A glutamate sits among tyrosine, valine, leucine and isoleucine side chains at this site, where several strands meet a short loop. The target is a secretion system C-terminal sorting domain-containing protein from unclassified Bacteroidota, possibly just one domain of it. The binder is a nanobody. All structures and binding effects here are computed, not measured.

Target sequence: MALSPNPALNVVKVLNAQEVERVVFYDTLGRKLASFTQDFETLEISNLPKGILLVEIGTLQGQTEIFKLLKI

Starting nanobody: QVKLEESGGGLVQAGRSLRLSCAASEHLDGYRMIGWFRQAPGKERESVAVIWQGFDIISYADSVKGRFTISRDNAKKTLYLQMNSLKPEDTAVYYCAALVGLFLEFDSWGQGTQVTVSS

Co-folded model of the target and the binder:
């Protein structure tokens, strides 16, 4: 799984998202900024703060990965 | 689920220092995010300092930058918060937390330790 583009302006796509159940965006202090349970090809993030975001992607099998995303 | 216990709180004059400790029932190096949070009376709980262990990112709330330092001792299974130049505004119950799972919800919280800073 991967996120594109990075850096991101307004929209982020989850690559290889076949098994994805949830995507959650956090700031670097761990505050939840947004949560998505569908439409993983077009995650709308224009309202999220600029800077480093941590993105947790969870799968239907219970696997999780965390990605560093630069929001511009 | 890890068990966490905070210690080191107390009453201290403004401008002084305290060091908080968080003893864990297991090694902390398996957790994705570990950190310190605080809650003042009548206010929401806020992040103070966190470590994102997979990215070597340490982040501090703006209100504590330059004064507080988070660190860990993996051999002792302990997380620390060094609090220098304390202000009355730092008065709160301080909690440690550790996260492994989805949603970056904390899997475990300590019971809290009170820090009171007098002017």
């Amino acid at each position: 799984m991967a996120l594109s583009p990075n850096p991101a302006l307004n929209v982020v796509k989850v690559l290889n998202a076949q098994e994805v159940e949830r995507v959650v965006f956090y700031d670097t202090l761990g505050r939840k900024l947004a949560s998505f349970t569908q439409d993983f090809e077009t995650l709308e993030i224009s309202n999220l703060p600029k800077g480093i975001l941590l993105v947790e992607i969870g799968t239907l099998q219970g696997q999780t990965e965390i990605f560093k995303l630069l929001k511009i | 689920q890890v068990k966490l216990e905070e210690s080191g709180g107390g009453l201290v004059q403004a401008g002084r220092s305290l060091r908080l400790s968080c003893a864990a029932s297991e090694h902390l190096d398996g957790y994705r995010m570990i950190g310190w949070f605080r809650q003042a009376p009548g206010k929401e709980r806020e992040s103070v300092a966190v470590i994102w262990q997979g990215f070597d990112i340490i982040s501090y709330a703006d209100s504590v930058k330059g004064r507080f330092t988070i660190s860990r001792d993996n051999a002792k299974k302990t997380l620390y918060l060094q609090m220098n130049s304390l202000k009355p505004e730092d008065t709160a119950v301080y909690y440690c937390a550790a996260l492994v799972g989805l949603f970056l919800e904390f899997d475990s919280w300590g019971q809290g330790t009170q820090v009171t800073v007098s002017s």

Numbering is sequential along each chain, not an antibody scheme. Initially, the binder's CDR1 and CDR3 loops meet that glutamate, the target's Glu56, while CDR2 covers the target's Thr28–Gly30 loop and nearby strands. Mutations are always in the binder, and each candidate is built from and compared with the best design so far.

What does R32K+L104G do to affinity? Arg32 in CDR1 forms a salt bridge with the target's Glu56, hydrogen-bonds to Thr64 and touches Ile66. Leu104 in CDR3 rests on the target's Tyr26 and Ile66, with backbone hydrogen bonds to Tyr26 and Glu56.

Prediction: It leaves affinity about unchanged. Lys32 loses the salt bridge and Gly104 hardly reaches the target, so those contacts appear dispensable. The starting design stays.

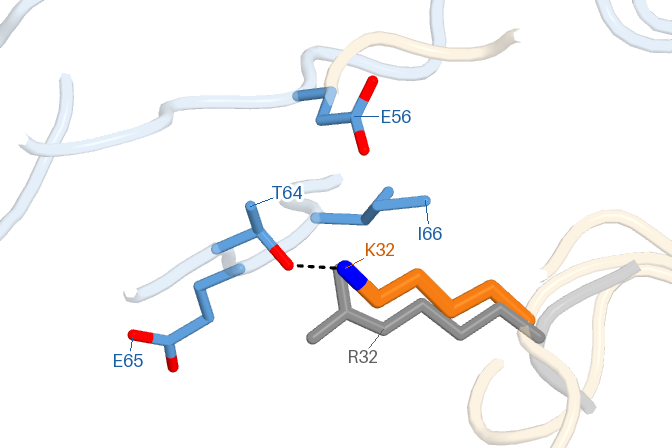
R32K beside the target's Glu56, Thr64 and Ile66, with the old side chain gray, the new one orange and target residues blue. Only one of the repeated predictions is pictured each time, with dashes for its possible hydrogen bonds; a bond that most other predictions lack is treated as absent in the text.

Does F55I+I57T impair binding? In CDR2, Phe55 lies against the target's Leu54, Ile66, Phe67 and Lys68, and Ile57 against its Thr28.

Prediction: Yes, severely. Ile55 misses the target's Phe67, while Thr57 leaves Thr28 to hydrogen-bond with Lys68. A polar bond may be poor compensation for reduced hydrophobic cover.

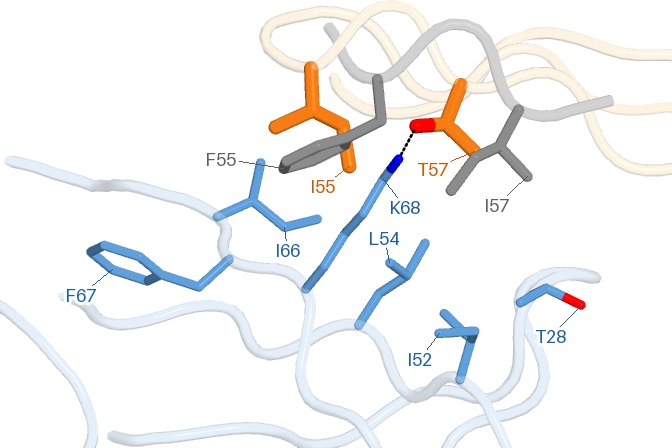
F55I+I57T with the target's Thr28, Leu54, Phe67 and Lys68.

With R32K alone, would the binder hold on more firmly? This again replaces the arginine that reaches the target's Glu56, Thr64 and Ile66.

Prediction: No, about as firmly as before. Lys32 keeps the salt bridge this time and loses the bond to the target's Thr64 backbone. Either positive side chain seems to serve.

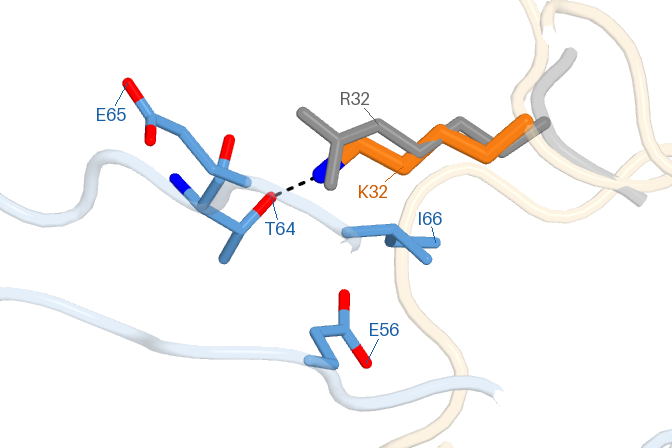
R32K near the target's Glu56, Thr64 and Ile66.

How does R32G+I57W+F103Y+L104F affect affinity? Besides Arg32, Ile57 and Leu104, it replaces CDR3's Phe103, which contacts the target's Arg22 and Val24 and bonds through its backbone to Tyr26 and Glu56.

Prediction: It lowers affinity sharply. The pose shifts, Gly32 only grazes the target, and Tyr103 and Phe104 find no stable contact. Trp57 spreads across more of the target, but apparently cannot offset the loss of CDR3's backbone bonds.

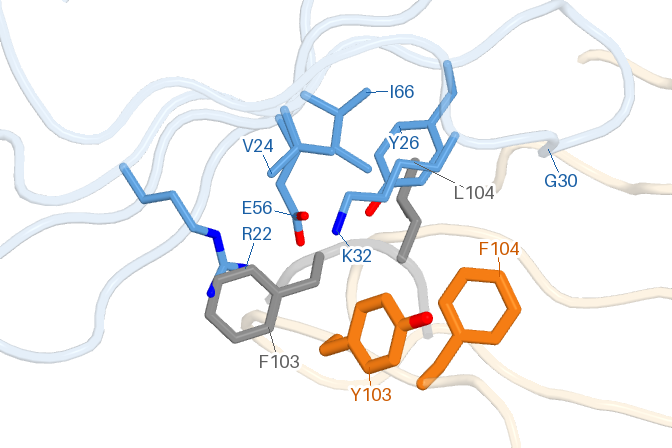
F103Y+L104F with the target's Arg22, Val24, Tyr26 and Glu56.

Does R32K+V100R+G101S+L104R weaken binding? Arg32 and Leu104 both bond to the target's Glu56. In CDR3, Gly101 barely reaches that residue and Val100 has no steady partner.

Prediction: No, it improves binding, and this becomes the best design so far. Ser101 hydrogen-bonds to the target's Glu56. Arg104 forms a salt bridge with the target's Glu21, bonds to the Thr59 backbone and lies on Gly62 and Thr64. Lys32 retains only the target's Ile66, and Arg100 makes little contact. The new polar bonds plausibly help, though no mutation can be credited alone.

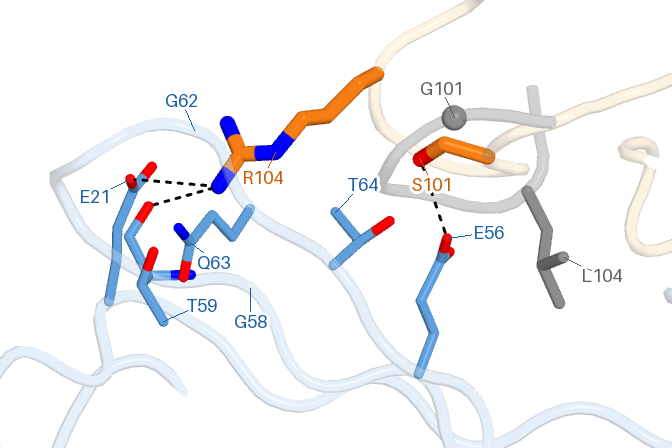
L104R+G101S near the target's Glu21, Glu56 and Thr59, with the old binder laid onto the new pose.

Would F55I+S101G give a firmer hold? Phe55 covers the target's patch around Ile66, and Ser101 bonds to its Glu56.

Prediction: No, a weaker one. Ile55 touches only the target's Leu54, and Gly101 has no hydroxyl to offer Glu56. Either loss could be responsible.

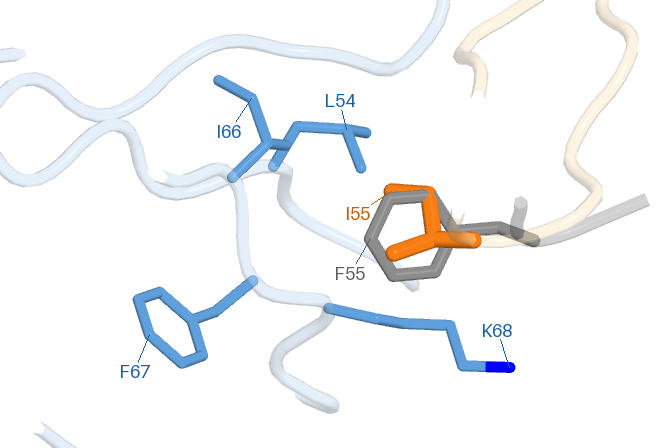
F55I with the target's Leu54, Ile66, Phe67 and Lys68.

What happens to affinity with V50A+W52F+I57L+S101T? In CDR2, Val50 touches the target's Leu29 and Ile57 its Thr28. Trp52 bonds to the target's Thr28 backbone and contacts Gly30, Leu54 and Ile66. Ser101 bonds to the target's Glu56.

Prediction: Affinity falls. Ala50 and Leu57 make only glancing contact, Phe52 covers less and lacks tryptophan's hydrogen-bonding NH, and Thr101 trades the target's Glu56 for Thr64. Lys32 regains its salt bridge, but that seems too little to repay the looser fit.

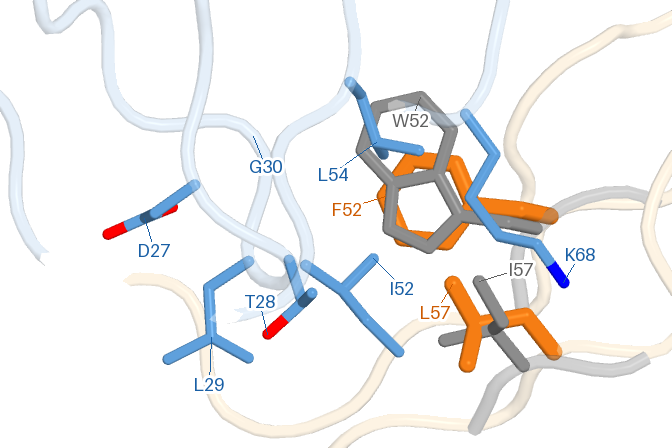
W52F+I57L with the target's Thr28, Gly30 and Leu54.

Does F103L+F106E harm binding? Phe103 now spans the target's Arg22, Val24, Glu56, Ile57, Gly58 and Thr64. Phe106 in CDR3 has no steady target contact.

Prediction: No, binding improves, and both mutations are carried forward. Leu103 touches fewer residues but adds a backbone bond to the target's Tyr26, while Glu106 stays off the interface. CDR3 may sit better against the strands, though the contacts do not show which mutation matters.

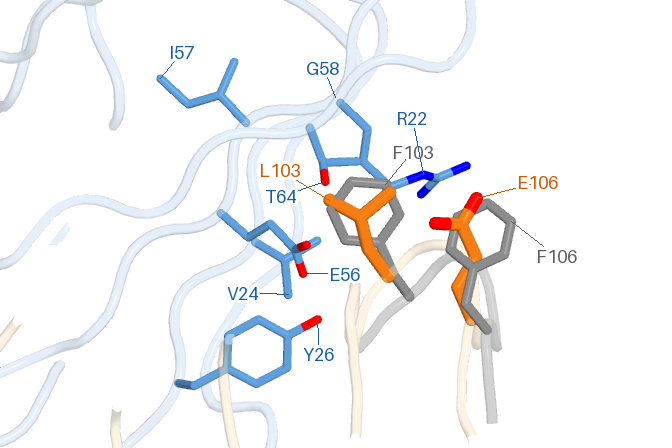
F103L+F106E with the target's Val24, Tyr26, Glu56 and Thr64.

Would Y31F tighten the hold? Tyr31 in CDR1 makes no lasting contact with the target.

Prediction: No, it stays about the same. Phe31 also lacks a partner, so the hydroxyl appears unimportant. The mutation is not kept.

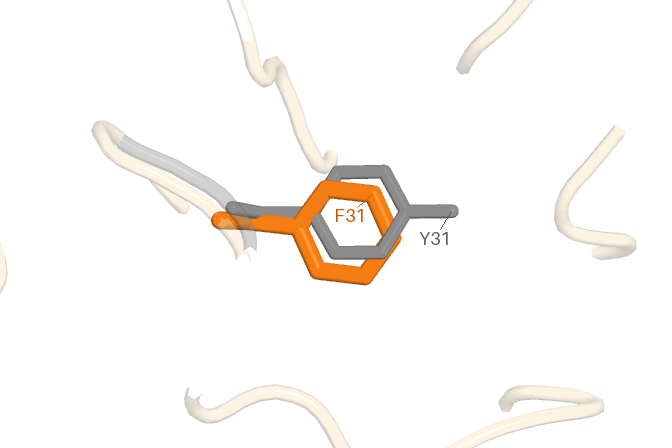
Y31F, with no target residue close enough to draw.

What does S59L do to affinity? Ser59 in CDR2 hydrogen-bonds to the target's Thr28 and nestles against Thr28 and Leu29.

Prediction: It lowers affinity greatly, and the model cannot place the binder with confidence. Leucine probably crowds the target's loop as well as removing the hydroxyl, but no reliable structure shows this.

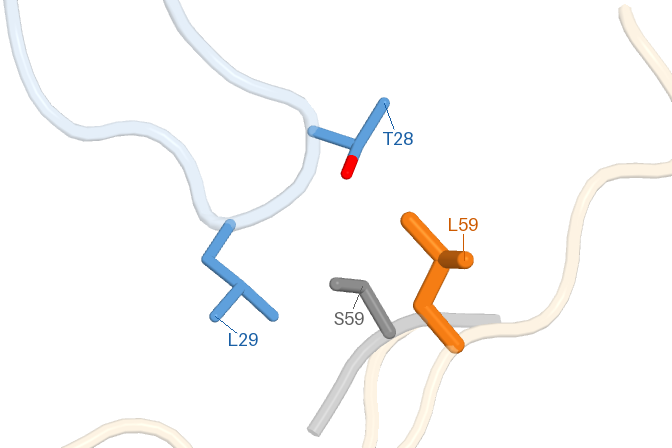
S59L beside the target's Thr28 and Leu29.

Does R100F impair binding? Arg100 only brushes the target's Glu56.

Prediction: No, binding is left about intact. Phe100 just grazes the target's Thr64, suggesting that positive charge adds little at this peripheral position. Arg100 stays.

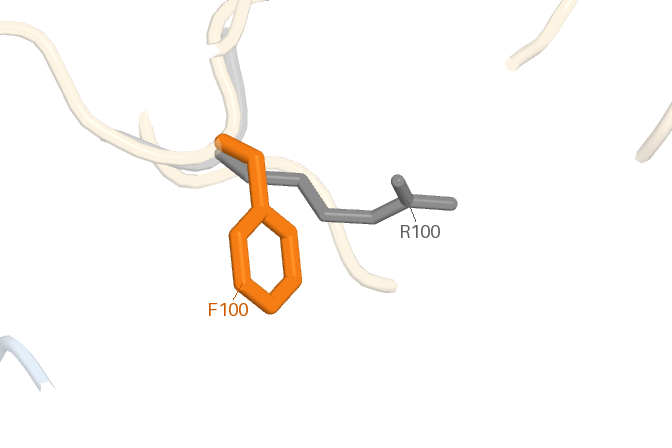
R100F, with no target residue near enough to show.

With R100L+L103F, would the binder grip more firmly? Arg100 is peripheral, while Leu103 rests on the target's Val24, Glu56 and Thr64, with backbone bonds to Tyr26 and Glu56.

Prediction: No, about as firmly, so neither is adopted. Leu100 remains marginal. Phe103 keeps both backbone bonds and also reaches the target's Arg22 and Gly58. Either hydrophobic residue seems to fit here, so the earlier gain cannot simply be assigned to Leu103.

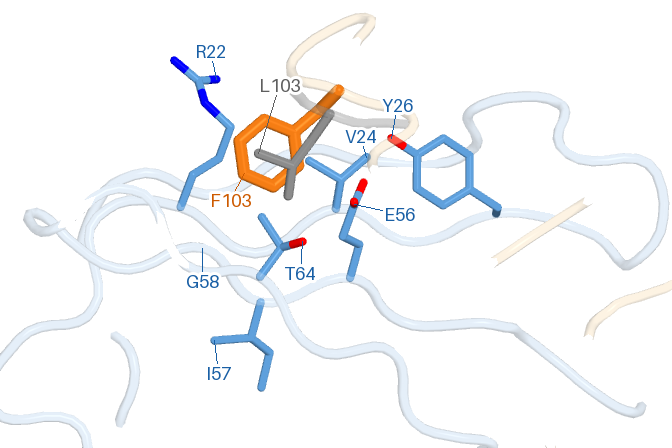
L103F with the target's Arg22, Val24, Tyr26 and Glu56.

How does F55Q+I57T+L103N+R104H change affinity? Phe55 and Ile57 cover the target's Ile66 patch and Thr28, Leu103 lies on its strands, and Arg104 pairs with its Glu21.

Prediction: Affinity drops steeply. Gln55 and Thr57 make hydrogen bonds around the target's Ile66 and Lys68, but Asn103 and His104 lose steady contact. Polar replacements seem unable to stand in for the hydrophobic packing and CDR3's hold.

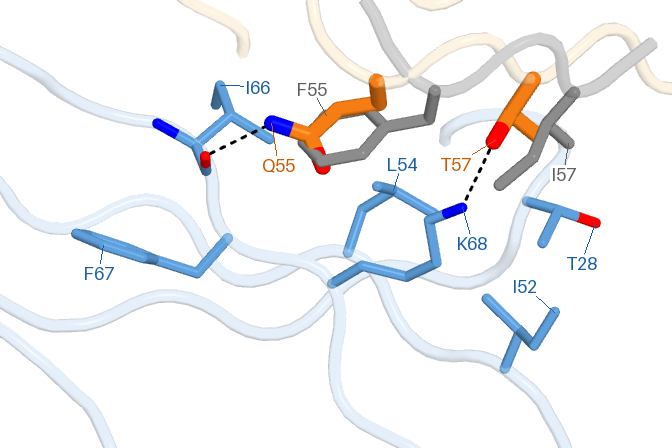
F55Q+I57T with the target's Leu54, Ile66 and Lys68.

Does G54Q weaken binding? Gly54 in CDR2 has no steady target contact.

Prediction: No, it strengthens binding, giving a new best design so far. Gln54 hydrogen-bonds to the backbone of the target's Ile66. The binder's Lys32 also gains the target's Thr64 and Glu65, and its Ile57 gains Lys68. The amide probably helps by adding a bond to the strand without sacrificing existing packing.

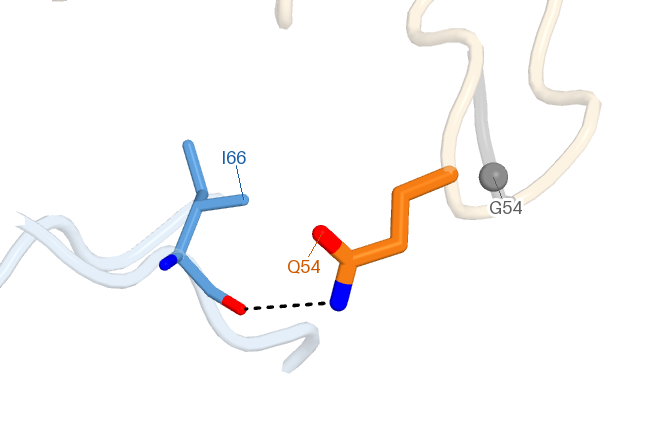
G54Q beside the target's Ile66.

Would L102Y make the hold firmer? Leu102 in CDR3 sits against the target's Tyr26 and Gly30, with a backbone bond to Glu56.

Prediction: No, far weaker. Tyr102 keeps those contacts and adds a bond to the target's Gly30 backbone. However, the binder's Leu103 loses its bond to the target's Tyr26, and Ser101 no longer touches Thr64. The larger ring may displace its neighbours, though these small changes hardly explain so large a drop.

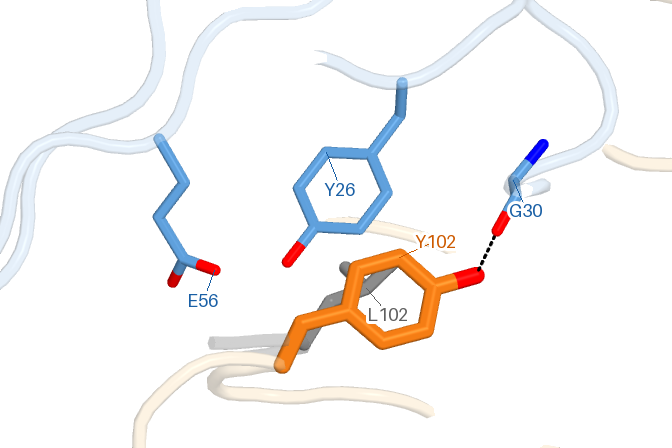
L102Y with the target's Tyr26, Gly30 and Glu56.

What does S101R+L103F do to affinity? Ser101 bonds to the target's Glu56 and touches Thr64, while Leu103 makes backbone bonds to the target's Tyr26 and Glu56.

Prediction: It lowers affinity greatly. Arg101 bonds to the target's Gly62 backbone instead of Glu56, and Phe103 moves onto Tyr26 and Gly30, losing both backbone bonds. Since Phe103 is tolerated in an earlier candidate, the long arginine is the likelier cause.

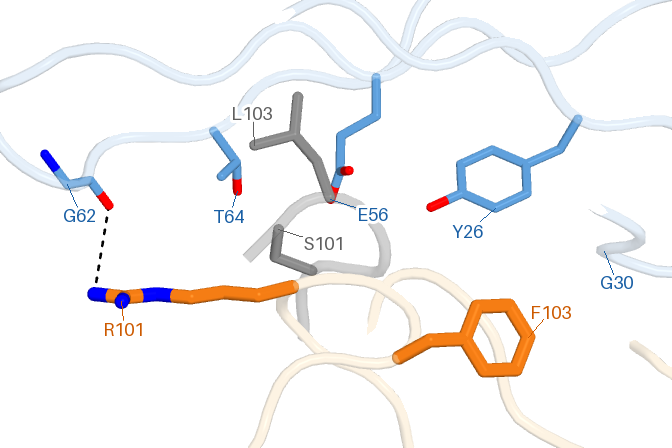
S101R+L103F near the target's Tyr26, Glu56 and Gly62, with the old binder laid onto the new pose.

Does S101M+L102H impair binding? Both old residues bond to the target's Glu56, Ser101 also touching Thr64 and Leu102 touching Tyr26 and Gly30.

Prediction: Yes, binding is impaired. Met101 turns to the target's Tyr26 and His102 to its Gly62 and Thr64. Neither bonds to Glu56, which suggests that CDR3 has slipped from its favored arrangement.

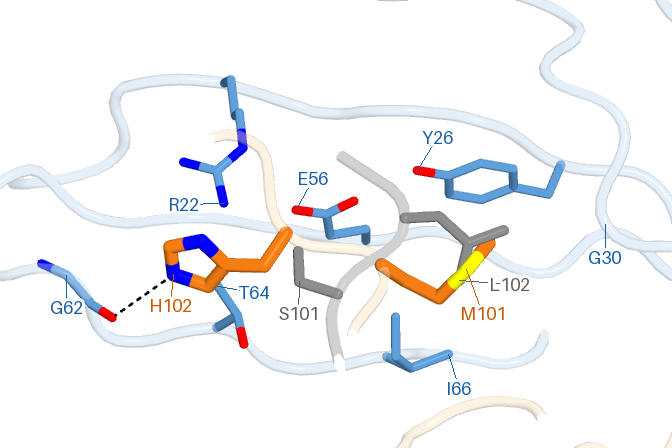
S101M+L102H with the target's Tyr26, Glu56, Gly62 and Thr64.

With I57L+R100Q, would the binder hold on more firmly? Ile57 now touches the target's Lys68, and Arg100 skims its Glu56 and Thr64.

Prediction: No, about as firmly as before. Leu57 and Gln100 both make only faint contact, so these positions appear to tolerate such swaps. Neither is kept.

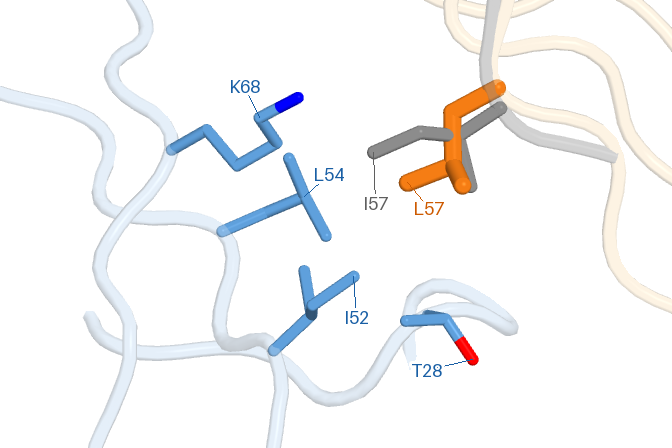
I57L near the target's Thr28, Ile52, Leu54 and Lys68.

The best design overall carries R32K+G54Q+V100R+G101S+F103L+L104R+F106E. Its modelled interface is confident, and it is predicted to bind far better than the starting nanobody.

Final nanobody: QVKLEESGGGLVQAGRSLRLSCAASEHLDGYKMIGWFRQAPGKERESVAVIWQQFDIISYADSVKGRFTISRDNAKKTLYLQMNSLKPEDTAVYYCAALRSLLREEDSWGQGTQVTVSS

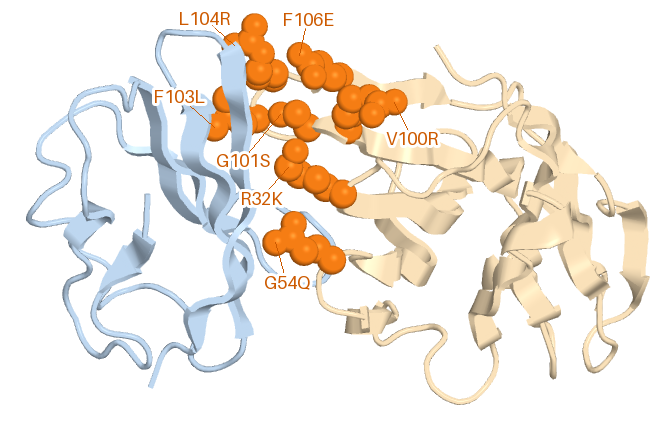
The final complex, with the target pale blue, the binder pale orange and side chains that differ from the start as orange spheres.

The predictions favor a CDR3 that lies closely along the target's Tyr26 and Glu56. That means a small hydrogen-bonding serine at binder position 101, leucine at 102, and leucine or phenylalanine at 103, preserving the backbone bonds. Arg104 belongs to an improving set and rests on the target's Gly62 and Thr64, though its salt bridge is absent from the final model.

In CDR2, they favor Ser59 against the target's Thr28 and Leu29, and Gln54 reaching the target's Ile66 backbone. They also favor keeping aromatic Trp52 and Phe55 over the target's Leu54 and Ile66, although these two are only ever changed alongside other residues. Binder position 32 accepts lysine or arginine, and positions 31 and 100 appear forgiving.

The models argue against leucine at binder position 59 and tyrosine at 102 and, less directly, against long side chains at 101 or polar replacements at 55 and 103. An extra hydrogen bond is favored when the surrounding fit survives.